The target is the chloroplastic ATP synthase epsilon chain from Streptophyta.

Target sequence: MSFQVRIIAPNGIIWDSEAEEIILSTNTGKIGVLTNHTSLLTGLDIGTIRIRALNNQWNTLALMSGFAVIKDNVATIIVSEAENGANIKSEEAQTQLEEAKSYFNTAKGTKNEVEANLAVKRAETRLKASQNL

Starting binder sequence: DELEEIEKEAERYFRDPKDLKELEKFIDKYFKNPETAELLKEIAKAKKEAGAISEKLKNAVILFILILFRYPDEENWEYLKEFGEALLEEIKEQ

This is the structural model for those sequences.
């Protein structure tokens, strides 16, 4: 059994495929969605979405922030930014994470701390997506 | 650019919902599809009737508006319409 998953950002449709399961990163934790899930509107934190395709393969995307509506076997996800992990080079993502951590170390205790922490979260998420985790 | 203007105007109206008619004029200016414009006007009316809504719900509506502006394609309207109707129902439950 499957349901449609569509991930939409201001710059286009990032994902549009059937899935057997998705795992969303919400502000209260991760939730799993299967076919016939009850209606749901939820906020999404900076984090991954994991999508199990009909061939039992997992795909992982990096999502910045957004919202998901699940209804009538359709998951519609709108986000400010999304990247398919398959399009992220792990070596570049690892380098970007180290740079974000270095920036955070210098920004800690300053007015820039919140911005620097978000940069680390973004880079961690992109690295996880690139590794299909 | 127009996305920045739309985002700023949407935040302004949701933060301070003083004039529904001005918001409706704004909607008509930027959203020419009648179904899109009507849904956004219904959301605006529901927000005014509800008063305060959560910051999450406000941010969801603003992001929805930005996507509708950039992506008015008929092919995607069914999904965007359902998303918008879910937002409207949530606002009314406030």

All structures and binding effects described here are computed predictions, not experimental measurements.

What happens when the binder takes N76→D and E90→D, both in helix 5? N76 grazes the target's R6 and I13, and E90 rests against the target's L41.

Result: This candidate is a poorer predicted binder than the starting design. D76 brushes only I13, while D90 still reaches L41. The binder's Y71 gains the target's I8, but its F83 loses the target's T76. Neither replacement can be blamed alone.

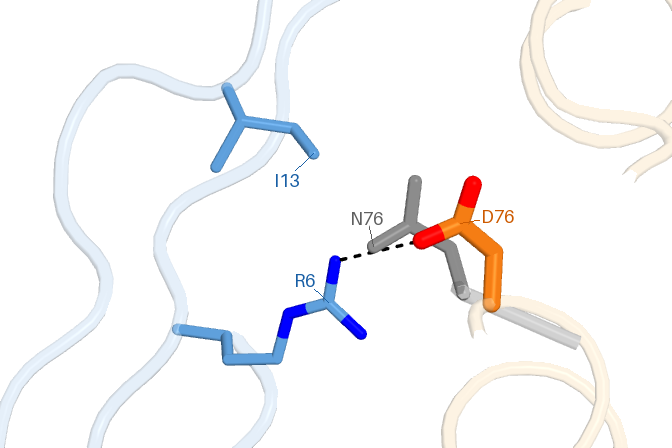
N76→D near the target's R6 and I13, with the old side chain gray, the new one orange and target residues blue. The close-ups each come from a single predicted structure, whose polar contacts are dashed; the discussion ignores those that don't recur across predictions.

How does the binder fare with L63→I and Y71→F? L63, in helix 4, lies against the target's P10, I78 and V79, and the loop residue Y71 meets the target's G12.

Result: The pair is predicted to be very harmful, and no reliable bound arrangement emerges. Isoleucine branches closer to the backbone than leucine, and phenylalanine lacks tyrosine's hydroxyl. Either difference could matter.

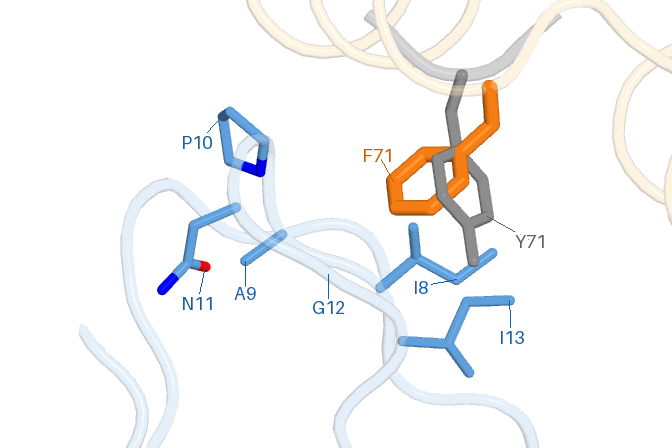
Y71→F beside the target's I8, A9, P10, N11, G12 and I13.

What follows from E75→Q and E90→R in the binder's helix 5? E75 has only a glancing contact with the target's R6, and E90 sits against the target's L41.

Result: The candidate is a much poorer predicted binder, with no dependable placement on the target. Both replacements remove negative charge, and losing a weak attraction to R6 might contribute, but the cause is unresolved.

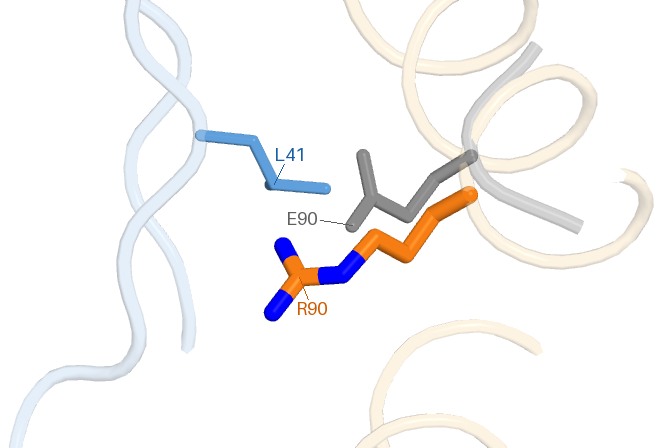
E90→R beside the target's L41.

What does F83→L do in the binder's helix 5? The ring of F83 covers the target's strand residues F67, V69, T76 and I78.

Result: The replacement is predicted to be harmful. L83 keeps only V69 and I78, and the binder's A86 loses its contact with V69. Leucine seems to give up the ring's reach while still taking up considerable room between the proteins.

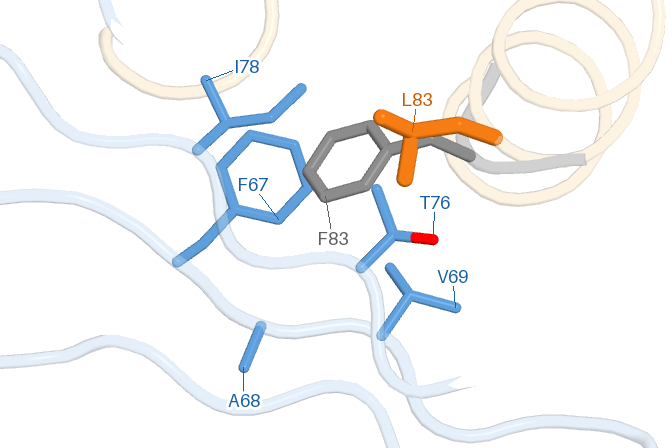
F83→L with the target's F67, A68, V69, T76 and I78.

How does Y79→D affect the binder? Y79, in helix 5, leans on the target's R6 and V74.

Result: It yields a poorer predicted binder. D79 forms a salt bridge with R6 and touches the target's V74 and T76. The binder's Y71 and E82 gain the target's I8 and K71, respectively, while its F83 loses T76. The charge pair may not repay the loss of a broad ring and the cost of drawing aspartate out of water.

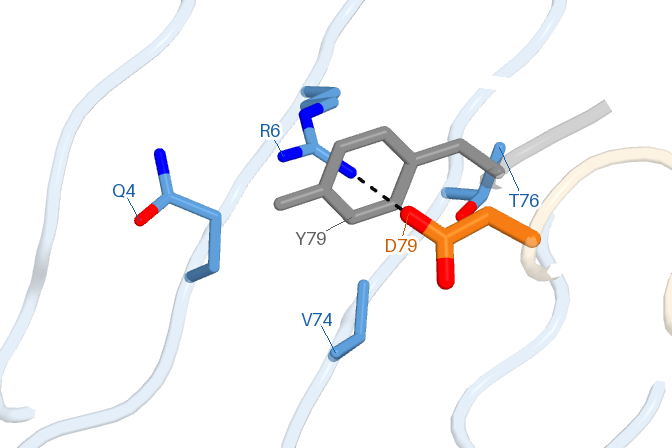
Y79→D with the target's Q4, R6, V74 and T76.

What if the binder's helix 5 takes both Y79→G and L80→W? Y79 contacts the target's R6 and V74, while L80 just brushes the target's I8.

Result: Together they are predicted to be very harmful, leaving the complex without a trustworthy structure. Glycine removes the side chain and tends to loosen helices, and tryptophan may crowd its neighbors. Their effects cannot be separated here.

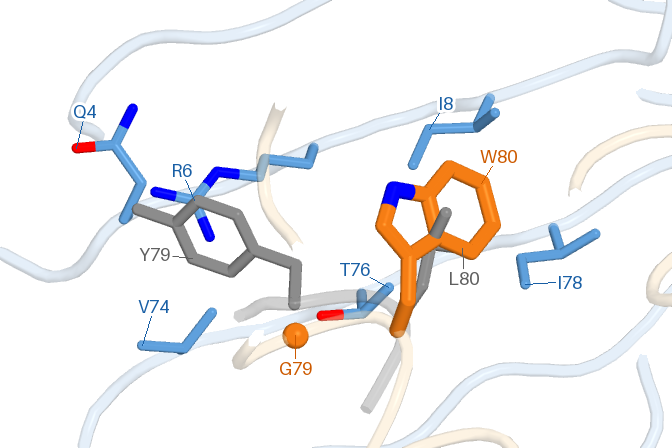
Y79→G and L80→W with the target's Q4, R6, I8, V74, T76 and I78.

Where do D16→N and I67→V leave the binder? D16 is a loop residue with no lasting contact with the target. I67, in helix 4, nestles against the target's I8, A9, P10 and I78.

Result: The pair is predicted to be harmless but brings no gain, so the starting design stays. N16 makes no regular contact either, and V67 keeps only I78. The binder's Y71 picks up I8, perhaps offsetting valine's shorter reach.

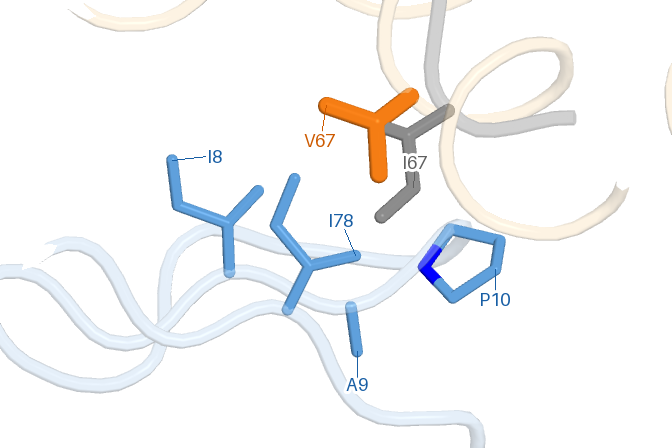
I67→V with the target's I8, A9, P10 and I78.

What comes of A60→W and E75→Y in the binder? A60, in helix 4, faces the target's F67 directly, and E75, in helix 5, skims the target's R6.

Result: This is a far poorer predicted binder, for which no credible complex is found. Tryptophan may not fit where a methyl group already reaches F67, although the loss of charge at position 75 could also be responsible.

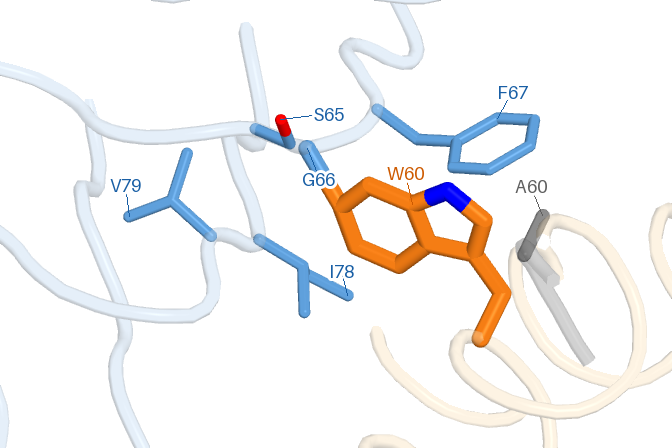
A60→W with the target's S65, G66, F67, I78 and V79.

What is the effect of Y79→I, at the binder's helix 5 position that touches the target's R6 and V74?

Result: The replacement is predicted to be harmless, with no advantage, and is not kept. I79 holds R6 but loses V74, while the binder's R70 gains a hydrogen bond to the backbone of the target's P10. That bond may compensate, and the ring at position 79 appears dispensable.

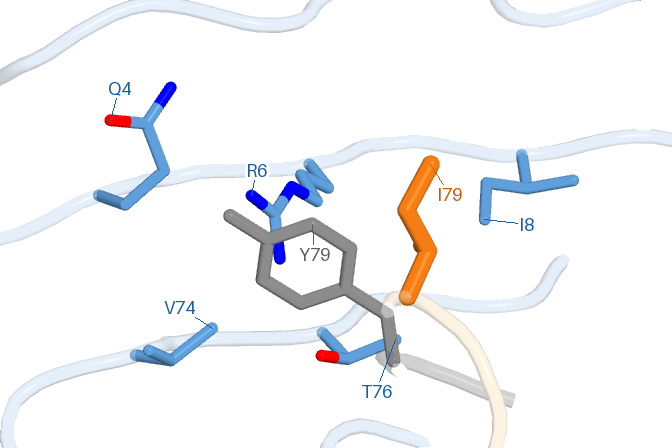
Y79→I with the target's Q4, R6, I8, V74 and T76.

And what of Y79→L, again replacing the binder's tyrosine that rests on the target's R6 and V74?

Result: Leucine makes the design a poorer predicted binder. Like isoleucine, it retains only R6, but no new hydrogen bond appears elsewhere. The two side chains are equal in size and similarly hydrophobic, so the difference probably lies in shape.

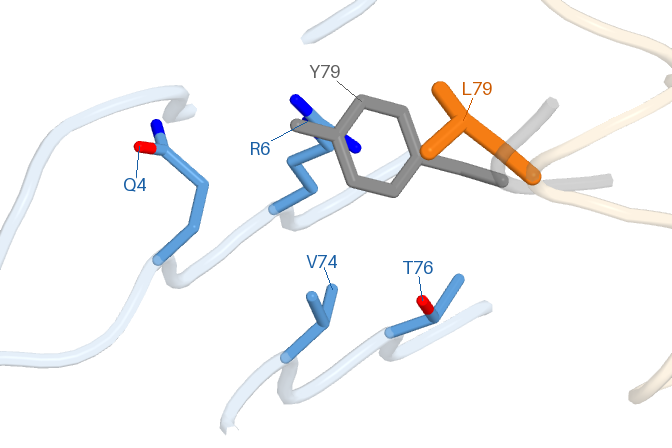
Y79→L with the target's Q4, R6, V74 and T76.

How do L63→V and F83→L behave together in the binder? L63, in helix 4, contacts the target's P10, I78 and V79, and F83, in helix 5, spans the target's F67, V69, T76 and I78.

Result: The combination is predicted to be very harmful, and its position on the target is uncertain. F83→L alone did less damage, which implicates valine at position 63, at least in this pairing. Its short branch may leave a gap that leucine filled.

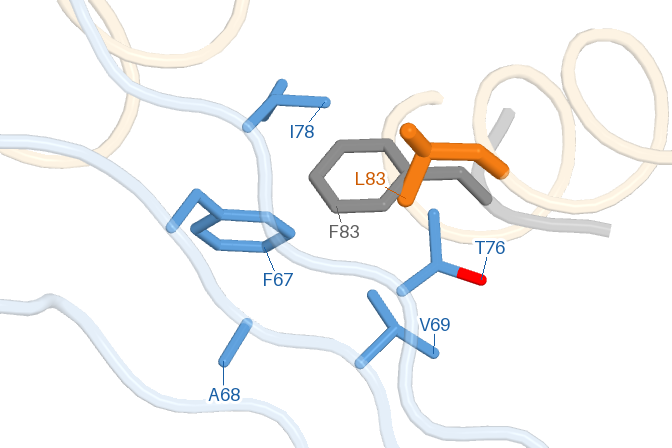
F83→L among the target's F67, A68, V69, T76 and I78.

What does F64→Y change? The binder's F64, in helix 4, makes only faint contact with the target's I78.

Result: The added hydroxyl is predicted to be neutral, and the starting design remains the best design so far. Y64 still only grazes I78, which may explain the tolerance. The binder's R70 now touches the target's P10 and hydrogen-bonds to its backbone, and its Y71 reaches the target's I8, without a net benefit.

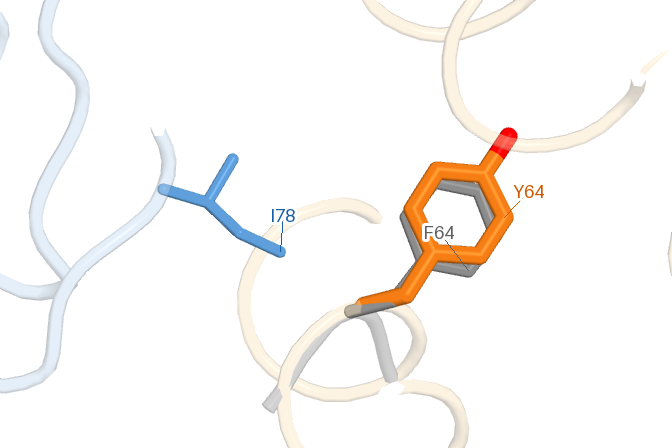
F64→Y near the target's I78.

How does the binder respond to R70→I? R70, in helix 4, lightly touches the target's P10.

Result: A much poorer predicted binder emerges, with no convincing way of sitting on the target. The light contact does not explain so large an effect. Arginine can hydrogen-bond to the P10 backbone, as other candidates show, and isoleucine's side chain cannot, which may be part of the reason.

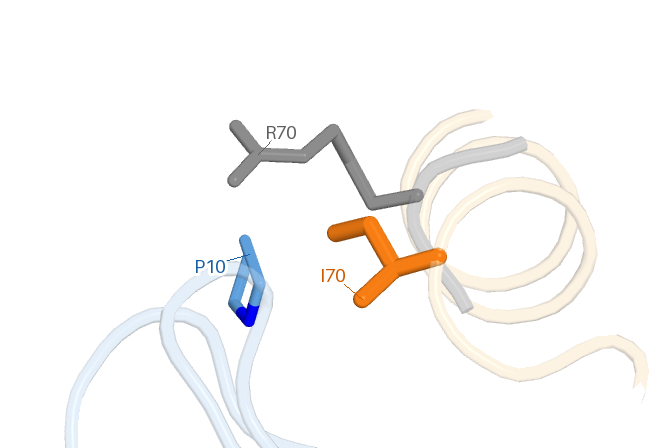
R70→I near the target's P10.

What happens with F83→A, which leaves a methyl group where the binder's helix 5 ring meets the target's F67, V69, T76 and I78?

Result: This candidate is a much better predicted binder and becomes the best design so far. A83 touches only F67, but the binder's F64 now reaches F67 too, and its Y71 gains the target's I8 and a hydrogen bond to the backbone of the target's A9. The binder's E82 no longer sits close to the target's like-charged D72, though its I67 loses I78. Alanine probably frees enough room for the helices to settle differently, which the bulkier leucine could not do.

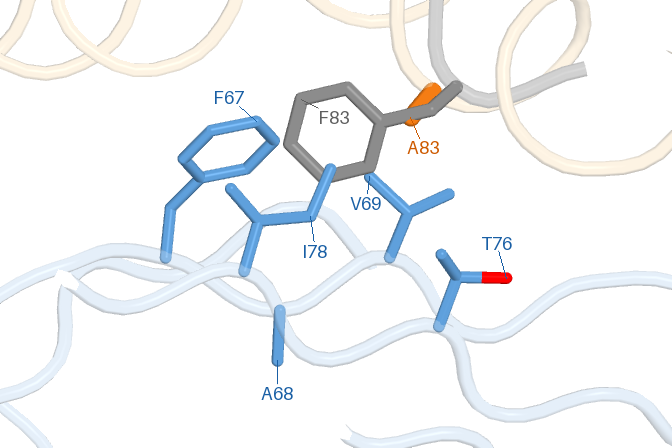
F83→A with the target's F67, A68, V69, T76 and I78.

With A83 in place, what does K56→R do? The binder's K56, in helix 4, now lies against the target's loop residue N27.

Result: The replacement is predicted to be harmful and is set aside. R56 keeps N27 and adds a salt bridge with the target's D45. However, the binder's E82 loses its salt bridge with the target's K71 and again approaches the target's D72. That unfavorable shift may outweigh the new charge pair.

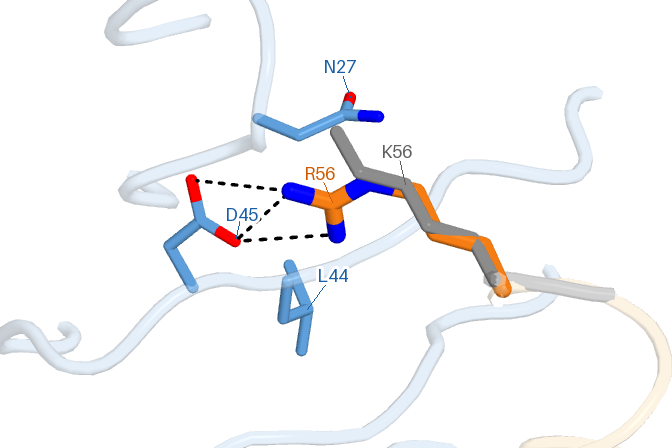
K56→R with the target's N27, L44 and D45.

What if the A83 binder takes K56→R together with N76→H? K56, in helix 4, touches the target's N27, and N76, in helix 5, grazes the target's I13.

Result: The pair is predicted to be helpful, and both replacements join A83 in the best design so far. R56 again contacts N27 and pairs with the target's D45. The binder's I67 regains the target's I78, though its E82 is close to the target's D72. Since R56 alone was unfavorable, histidine makes the difference in this setting. H76 still only brushes I13, so its own contacts do not explain why.

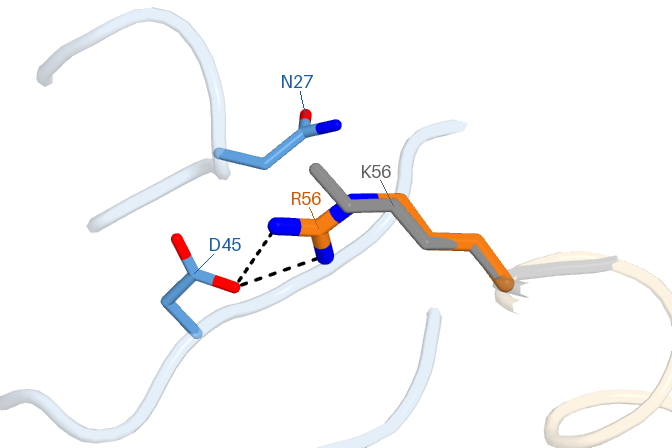
K56→R with the target's N27 and D45.

How does this updated binder fare with A37→K and A60→N? A37, in helix 3, has no consistent contact with the target, while A60, in helix 4, meets the target's F67.

Result: The replacements are predicted to be harmless, and with nothing gained they are not carried forward. K37 makes no regular contact, and N60 keeps F67 while adding the target's G66. Position 60 apparently has room for a modest polar side chain.

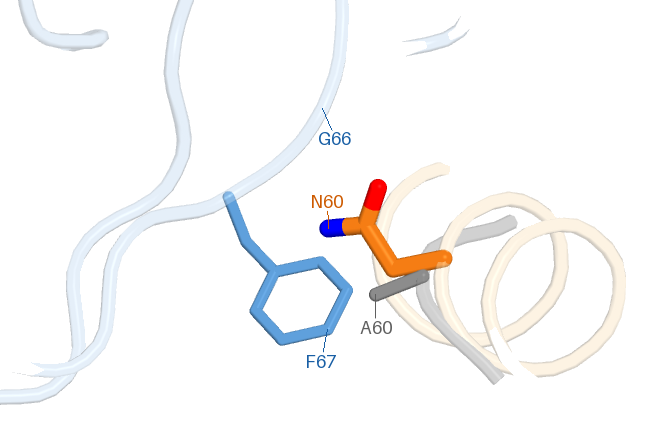
A60→N with the target's G66 and F67.

What follows from L63→M and L80→F in the binder? L63, in helix 4, now contacts the target's P10, I78, V79 and S80. L80, in helix 5, skims the target's I8 and I78.

Result: The candidate is a much poorer predicted binder. M63 trades P10 for the target's F67, F80 presses against I8 and I78, and the binder's Y79 gains the target's I13. Losing P10 or crowding the interface with a ring could each be responsible, so added contact need not mean a better fit.

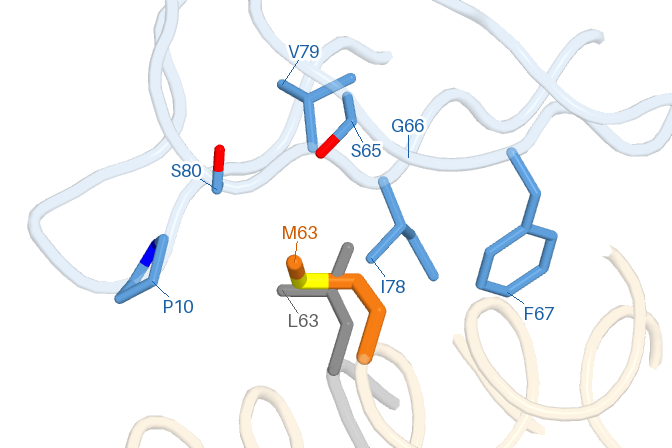
L63→M with the target's P10, S65, G66, F67, I78, V79 and S80.

What does E90→F do, placing a ring where the glutamate in the binder's helix 5 rests against the target's L41?

Result: It is predicted to be harmful. F90 still touches L41, and the binder's E82 gains contact with the target's K71. The contacts offer no clear reason, though glutamate may suit a spot where its stem can touch leucine while its charge stays in water.

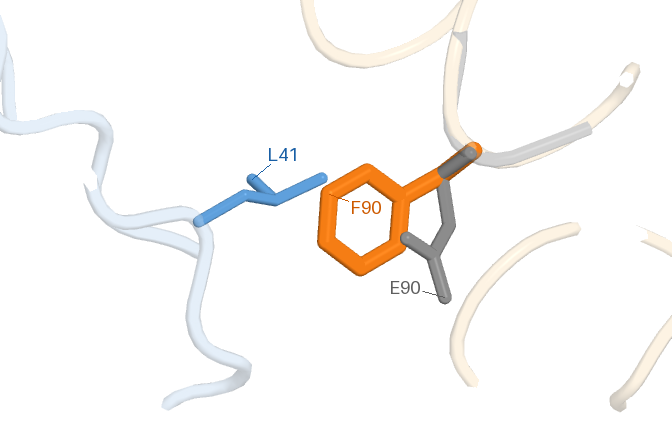
E90→F beside the target's L41.

The best design overall carries K56→R, N76→H and F83→A. It is a much better predicted binder than the starting design, and its interface is modelled with confidence.

Final binder sequence: DELEEIEKEAERYFRDPKDLKELEKFIDKYFKNPETAELLKEIAKAKKEAGAISERLKNAVILFILILFRYPDEEHWEYLKEAGEALLEEIKEQ

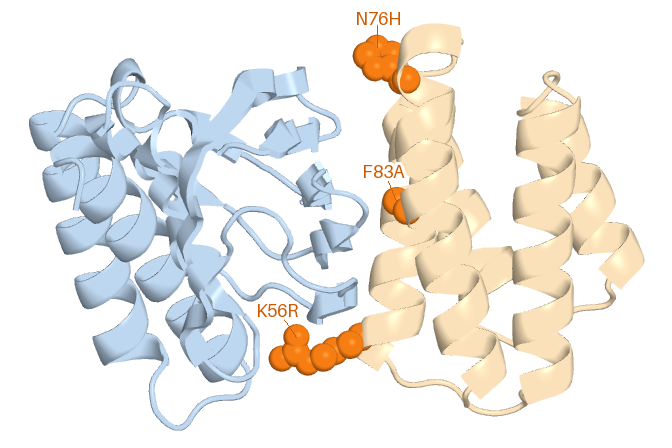
The whole final complex, with the target pale blue, the binder pale orange and side chains that differ from the start as orange spheres.

The predictions favor a binder that lays helices 4 and 5 across the target's largely hydrophobic strands without crowding them. The binder's L63 and I67 supply aliphatic contact with the target's P10 and I78, and its A60, F64 and L87 gather around the target's F67. Position 83 does best as alanine, which joins the binder's A86 against the target's V69.

Around this core, the predictions favor arginine at binder position 70 and tyrosine at 71, which hydrogen-bond to the target's backbone at P10 and at A9 and G12, respectively. Position 79 accepts tyrosine or isoleucine against the target's R6, and position 90 suits glutamate beside the target's L41. Arginine at 56, paired with the target's D45, is favored only in company with histidine at 76.

The predictions argue against leucine at binder position 83, aspartate or leucine at 79, isoleucine at 70 and phenylalanine at 90. Replacing L63 or putting large rings at 60 or 80 also looks risky, although these were tested only in pairs. A new salt bridge or extra contact is expected to help only when the rest of the interface still fits.